# Side-chain replacements in a minibinder against a secreted Enterobacterales protein

The target was a secreted protein from Enterobacterales, or possibly one domain of it.

Target sequence: MKLKKYLFAMGCLLIAGPSLAGQAHVCHSQPVTNTAANAALTDKTVFNCGENLSGTIPELASKGWKIVQQTDQADMSNPARTYAQLIIQKD

The site consisted mostly of strands and loops, mixing polar, charged and hydrophobic side chains. The binder was an 88-residue minibinder.

Starting sequence: GPFRLRPRPGRIDVFFEVGGEPEELLFFESEVASPGARRNFERFLMHNYRLEHGDDEALAREFRRLVRRAIREAREIFRRQRARRAAA

Backbone model:
């Protein structure tokens, strides 16, 4: 009896409950040919964020998503093309 | 012909023509990993196409057919890549 209680309590501590953090996703735009001044990111740039989530930054924001990181990436197969990556989070 | 997929680790460059104009797309493995992801990815590519090229219905239908083909072929390519990684 006492050993079962100890093992149960230790098992609960080792499993640690699920995080209460919000949701997060990585999103990508498609590469576009552009100049350095207008790389892949504008308000019209559409992002694919996964299974049921896509949209422009304003559309994602209207759904409650915050942009927590943005990077521009060169398309290595064609360096004149770039795409954007976002990390988005919902609190 | 002009329809070609060029695999790279975790992603595929996709090339085809619509109405004689070249299209170059980039597919990530996660975008085609599940039925829901594939449906969302097709919608996303269609939305991008219409923003860039307008609303010609015949061209949009041609683009959609080629995208659906590219998604099918990309799934198989990524499946083979995963199998090679698992065997290594």

Nothing here was measured; all structures and outcomes were predictions. Each design was made from and compared with the working design, the best so far, and was discarded unless stated otherwise. Residues marked "target" are the target's, and all others are the binder's.

## 1. R11I+L51W

Arg11 in strand 2 grazed target Tyr83, and Leu51 in helix 2 grazed target Lys44 and Val46. With R11I+L51W, the predicted association seemed to deteriorate. The binder could not be placed reliably, so no contacts explained the loss.

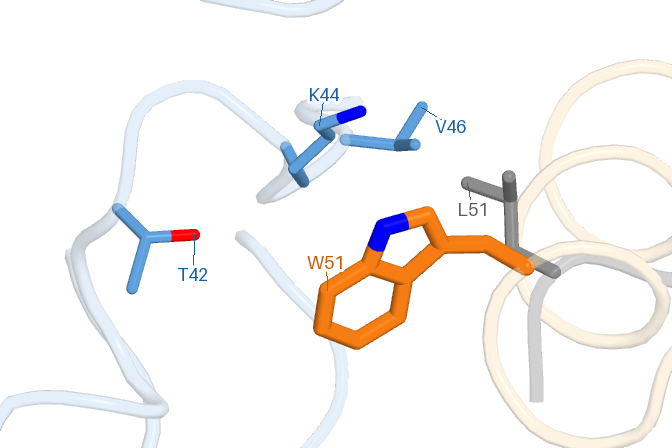
L51W near target Lys44 and Val46, with the old side chain gray, the new one orange and target residues blue. These views use one predicted model apiece and draw its polar contacts as dashes; a bond that most other predictions lack is treated as absent in the text.

## 2. F44L+L51A

Phe44 in helix 2 lay against target Ser29, Gln30, Val46, Phe47 and Asn48, while Leu51 was peripheral. The pair registered as a large predicted regression, with no dependable binding geometry. Leucine may have covered this broad patch less well than a ring, although its effect was not isolated.

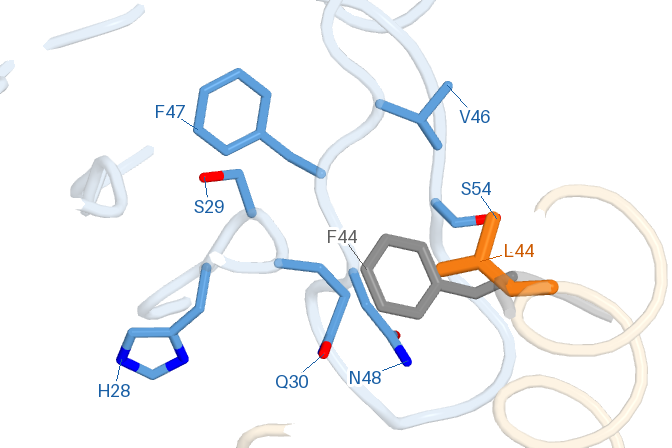
F44L beside target Gln30, Val46, Phe47 and Asn48.

## 3. F41P+N48L

In helix 2, Phe41 brushed target Gln30 and Asn48, and the binder's own Asn48 brushed target Gln30 and Val46. After F41P+N48L, predicted affinity was far lower. The complex was poorly defined, plausibly because proline, lacking a backbone amide hydrogen, disrupted the helix.

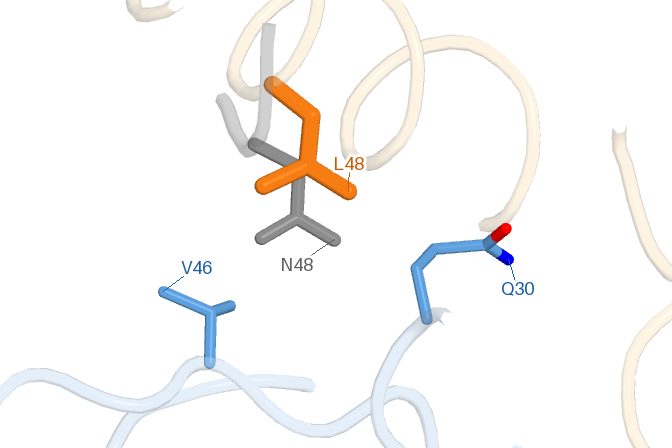
Binder N48L near target Gln30 and Val46.

## 4. R11Q+E31D

Arg11 just reached target Tyr83, and Glu31 in helix 1 hydrogen-bonded to target Asn48. Were R11Q+E31D made, binding would be expected to improve, and this became the working design.

Gln11 and Asp31 kept the same contacts, leaving the gain unexplained. The shorter aspartate may have held its bond with less loss of flexibility, but either replacement could have been responsible.

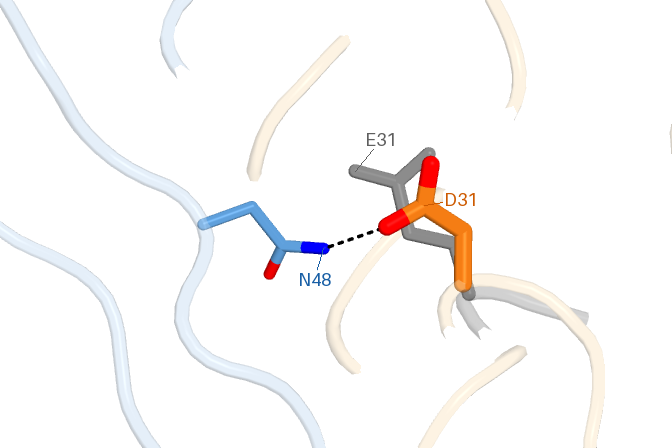
E31D beside target Asn48.

## 5. F28S+N40S+H47R

Phe28 in strand 3 rested on target His28 and Tyr83. In helix 2, His47 touched target Val46, while Asn40 hydrogen-bonded to target Asn48 and the backbone of target Gly50 and Leu53. With these replacements, the modelled association seemed to deteriorate sharply. No trustworthy placement emerged; serine was probably too small to stand in for the ring, the amide or both.

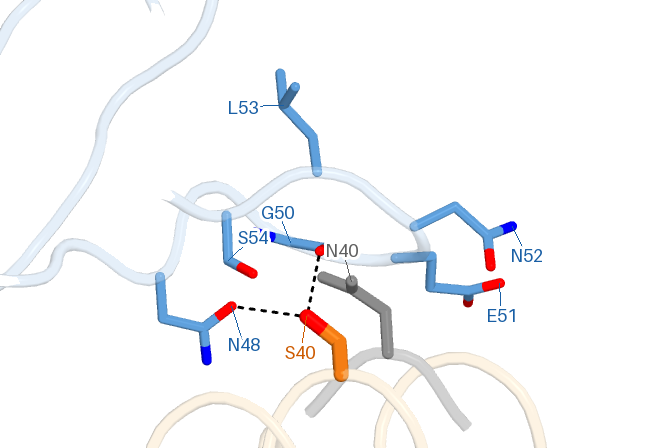
N40S near target Asn48, Gly50 and Leu53.

## 6. L25Y+F44T

Leu25 in strand 3 skimmed target Gln30, part of the patch under Phe44. The predicted result was a large regression from the working design.

Tyr25 settled against target Gln30. Thr44 hydrogen-bonded to target Asn48 but no longer covered target Ser29, Gln30 or Phe47, and both Asp31 and Asn40 lost their bonds to target Asn48. Removing the ring may have unsettled the neighbouring polar network.

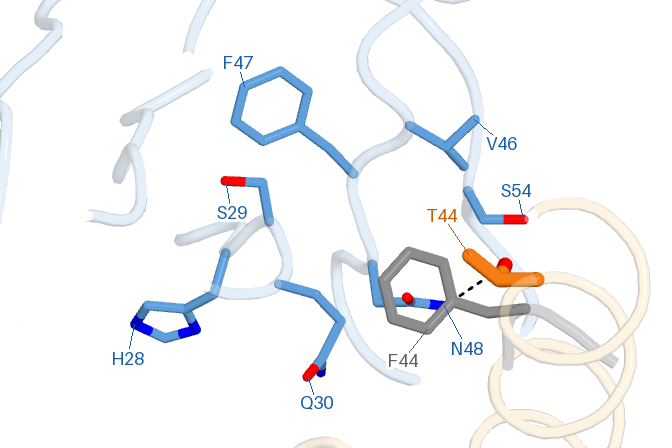
F44T among target Gln30, Val46, Phe47 and Asn48.

## 7. F28L+N40S

Phe28 covered target His28 and Tyr83, and Asn40 bonded to target Asn48 and nearby backbone. After F28L+N40S, computed affinity was much lower, and the binder's position was uncertain. Keeping position 28 hydrophobic was apparently not enough alongside Ser40.

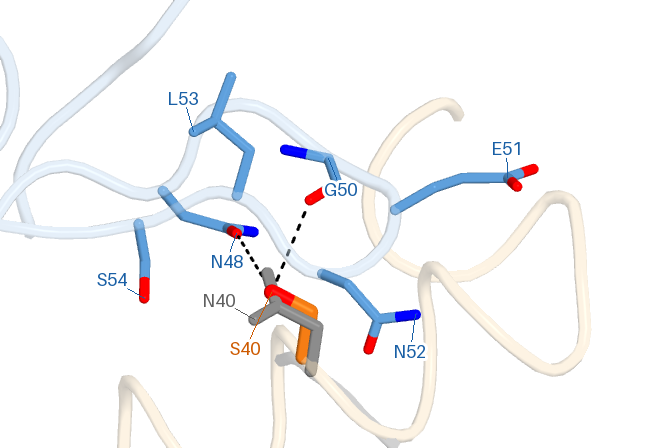
N40S facing target Asn48, Gly50, Asn52 and Leu53.

## 8. R8Q+F28Q+G36R+A37N

Arg8 in strand 1 formed a salt bridge with target Asp75, and Phe28 met target His28 and Tyr83. Gly36 and Ala37 in helix 2 lightly touched target Glu51. If these replacements were made, binding would be expected to suffer severely. The new contacts could not be established, but losing both a charge pair and aromatic packing was a plausible cause.

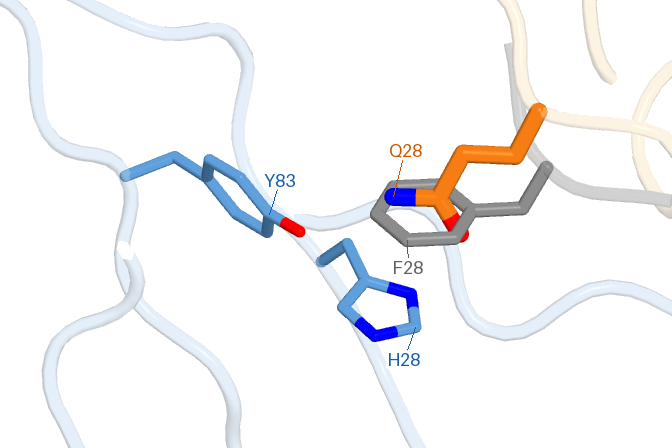
F28Q beside target His28 and Tyr83.

## 9. R8M+D31T+N40F

Arg8 paired with target Asp75, while Asp31 and Asn40 both bonded to target Asn48. With all three replaced, the predicted association seemed far weaker, and no clear binding mode remained. Methionine could not form the salt bridge, nor phenylalanine the amide's hydrogen bonds, and either loss may have contributed.

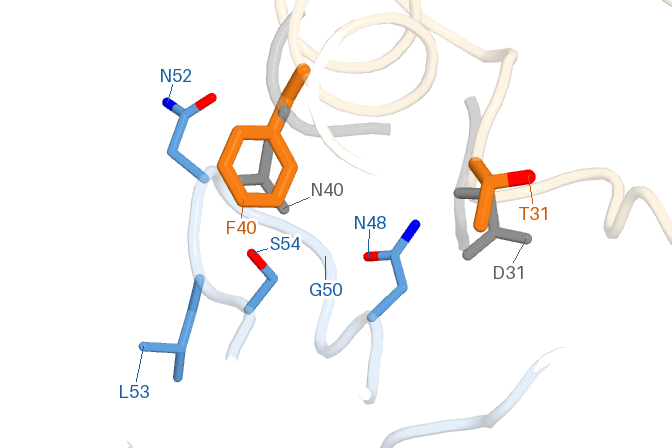
N40F+D31T near target Asn48, Gly50 and Leu53.

## 10. L25F+R43Q+F44L

Leu25 grazed target Gln30, Arg43 in helix 2 grazed target Asn52 and Ser54, and Phe44 filled the patch around target Val46. This design was computed to be a large regression, with an unresolved interface. It shared F44L with design 2, suggesting again that leucine was a poor substitute for the ring.

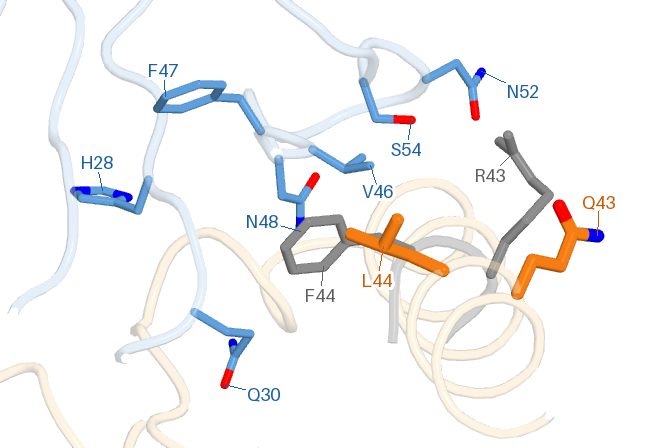
F44L+R43Q near target Gln30, Val46, Asn52 and Ser54.

## 11. E24W+F44Y+N48Y

Glu24 in strand 3 made a backbone hydrogen bond to target Arg81 but sat near the like-charged target Asp75. Phe44 occupied its patch, and binder Asn48 scarcely reached target Gln30 and Val46. After these replacements, predicted affinity was higher, and this became the working design.

Trp24 kept the backbone bond and lay against target Asn78 and Arg81. Tyr44 retained broad packing and bonded to the backbone of target Gln30, a residue that Tyr48 and Leu25 now also leaned on. Added packing or relief of repulsion may have helped, but no single replacement could be credited.

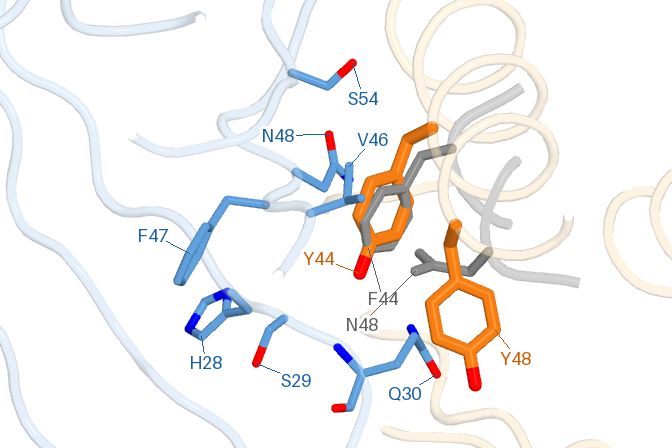
F44Y+N48Y around target Gln30, Val46 and Phe47.

## 12. W24E+Y44F+H47R+L51Q

Trp24 touched target Asn78 and Arg81, Tyr44 bonded to target Gln30, and His47 and Leu51 both rested on target Val46. Were these four replacements made, binding would be predicted to improve. They were carried forward, along with Gln11, Asp31 and Tyr48.

The restored Glu24 formed a salt bridge with target Arg81 and a hydrogen bond to target Ser77, while Phe44 kept most of the ring's packing. Arg47 stayed on target Val46 and added a salt bridge to target Glu59, and Gln51 bonded to the backbone of target Lys44. These polar contacts probably outweighed anything lost with Trp24 and the tyrosine hydroxyl.

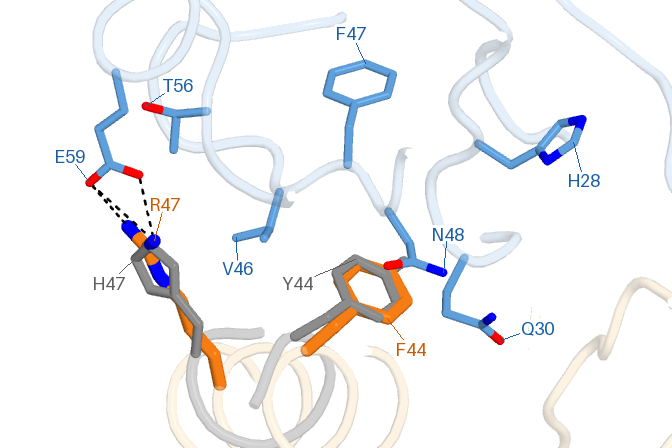
Y44F+H47R near target Gln30, Val46 and Glu59.

## 13. R8K+F41Q+F44N

Arg8 paired with target Asp75, and Phe41 skirted target Gln30 and Asn48, both covered by Phe44. With R8K+F41Q+F44N, the modelled association seemed to deteriorate.

Lys8 kept the salt bridge, Gln41 bonded to target Asn48, and Asn44 bonded to target Ser54 and the backbone of target Phe47. However, packing at position 44 shrank, and Glu24 lost its bond to target Ser77. The new hydrogen bonds apparently did not repay the loss of buried aromatic surface.

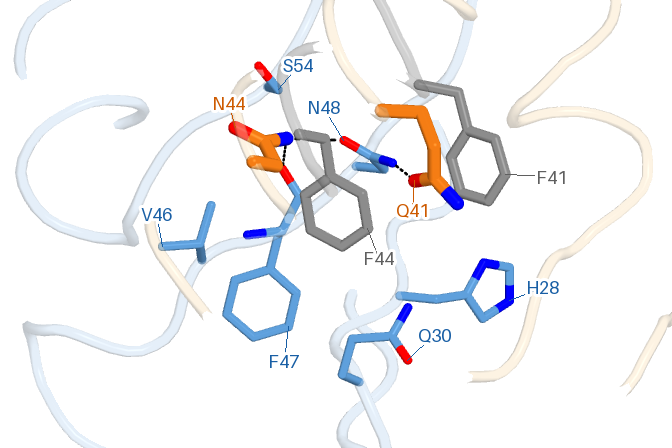
F44N+F41Q near target Phe47, Asn48 and Ser54.

## 14. D13S+E17N+F41Q

In strand 2, Asp13 bonded to target Ser77 near the like-charged target Asp75, and Glu17 had no persistent contact. Phe41 remained marginal. The prediction showed essentially no change, and the working design stayed as it was.

Ser13 kept the hydrogen bond, Asn17 stayed uninvolved and Gln41 bonded to target Asn48, but Arg8 lost its salt bridge. Gains and losses may have cancelled. Tolerance of F41Q here pointed toward F44N as the likelier liability in design 13.

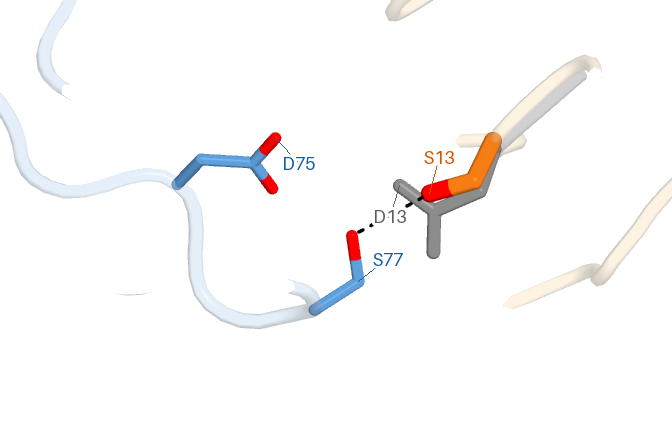
D13S beside target Asp75 and Ser77.

## 15. F28D+F44Y+Y48E

Phe28 covered target His28 and Tyr83, while Phe44 and Tyr48 both pressed on target Gln30. After these replacements, expected affinity was far lower.

Asp28 only grazed target His28, Glu48 only grazed target Gln30, and Leu25 lost its packing. Tyr44 still fitted broadly, as in design 11, so exchanging the other rings for carboxylates was the likelier cause.

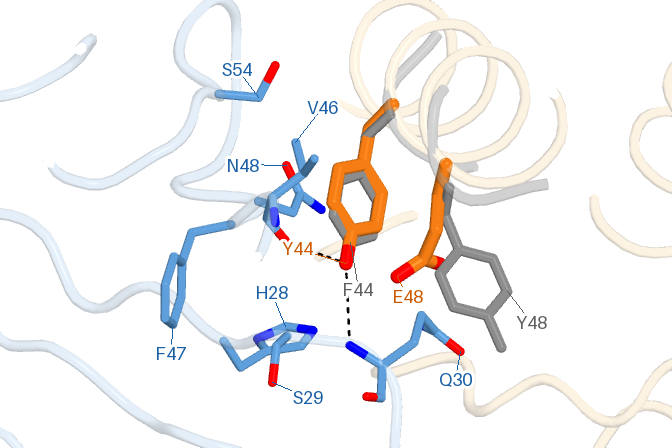
F44Y+Y48E around target Gln30 and Val46.

## 16. R6L+F41E+L45Y+Y48F

Arg6 in strand 1 hydrogen-bonded to target Ser77. In helix 2, Leu45 and Tyr48 lay against target Gln30, with Phe41 at its edge. If these replacements were made, predicted binding would be badly compromised. The interface could not be modelled reliably; a lost hydrogen bond or crowding around target Gln30 may have contributed.

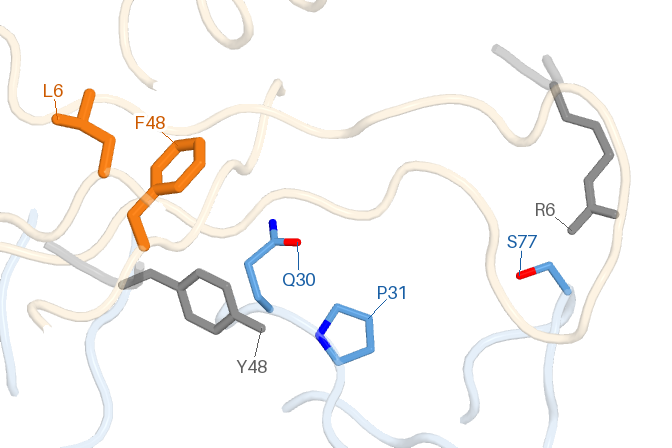
R6L+Y48F laid onto the earlier design's pose, near target Gln30, Pro31 and Ser77.

## 17. F28S+G36E+A37S+N40Q

Phe28 sat on target His28 and Tyr83, Gly36 and Ala37 bordered target Glu51, and Asn40 bonded to target Asn48, Ser54 and nearby backbone. With these replacements, the computed association seemed to weaken greatly.

Gln40 preserved much of the bonding, and Ser37 remained marginal. Ser28 lost steady contact, however, and Glu36 placed negative charge beside target Glu51. Lost packing and repulsion were the likely costs.

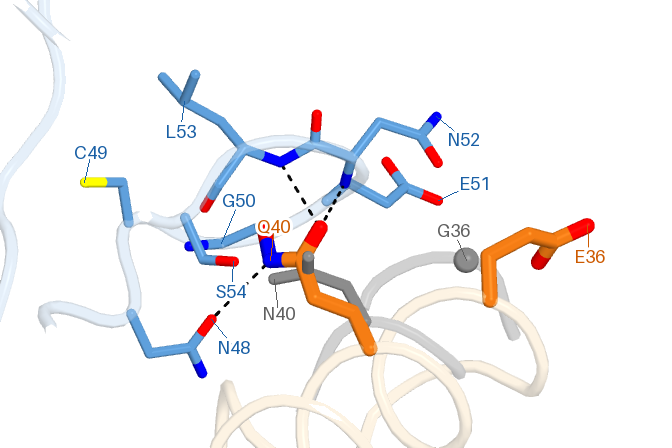
N40Q+G36E near target Asn48, Glu51 and Asn52.

## 18. R8Y+D31P+R47F

Arg8 and Arg47 formed salt bridges with target Asp75 and Glu59, respectively, and Asp31 bonded to target Asn48. The outcome was a large predicted regression, with no credible docking arrangement. Neither aromatic side chain could supply a salt bridge, and proline may also have distorted helix 1.

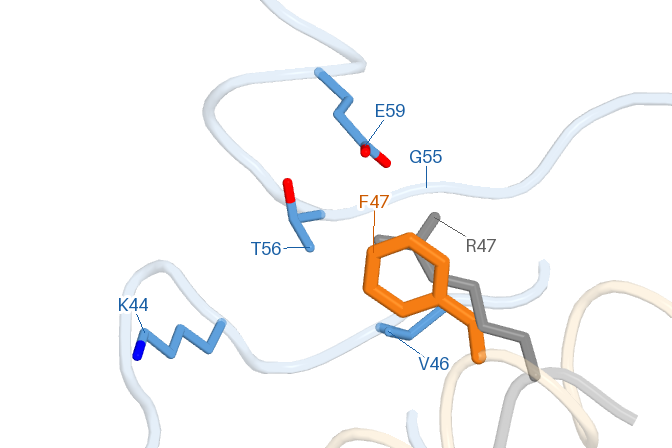
R47F beside target Val46 and Glu59.

## The final design

Design 12 was the best overall, differing from the start by R11Q+E31D+H47R+N48Y+L51Q. Its predicted binding was far better than the starting design's, and its interface was modelled with confidence.

Final sequence: GPFRLRPRPGQIDVFFEVGGEPEELLFFESDVASPGARRNFERFLMRYYRQEHGDDEALAREFRRLVRRAIREAREIFRRQRARRAAA

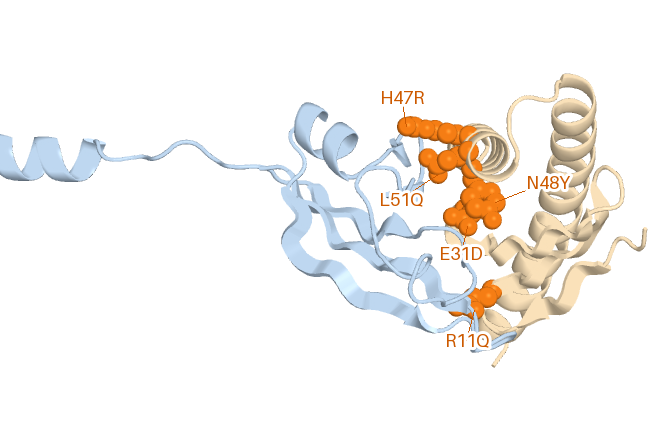
The final complex, with the target pale blue, the binder pale orange and side chains that differ from the start as orange spheres.

## What the predictions favored

The predictions favored aromatic rings at two binder positions: phenylalanine at 28, against target His28 and Tyr83, and phenylalanine or tyrosine at 44, over target Gln30, Val46, Phe47 and Asn48. Every design that removed either ring fared worse, though always with other replacements present. Leu25, Leu45 and Tyr48 added packing around target Gln30, to which Leu26 made a backbone hydrogen bond.

Around this core, the favored design used matched polar groups. Asp31 and Asn40 bonded to target Asn48, and Asn40 and Gln51 to target backbone. Arg8, Glu24 and Arg47 paired with target Asp75, Arg81 and Glu59, respectively.

The predictions argued against trading ring packing for small or polar side chains, even when hydrogen bonds were gained. More tentatively, they disfavored replacing Asn40, putting proline in the helices and placing an acid beside target Glu51.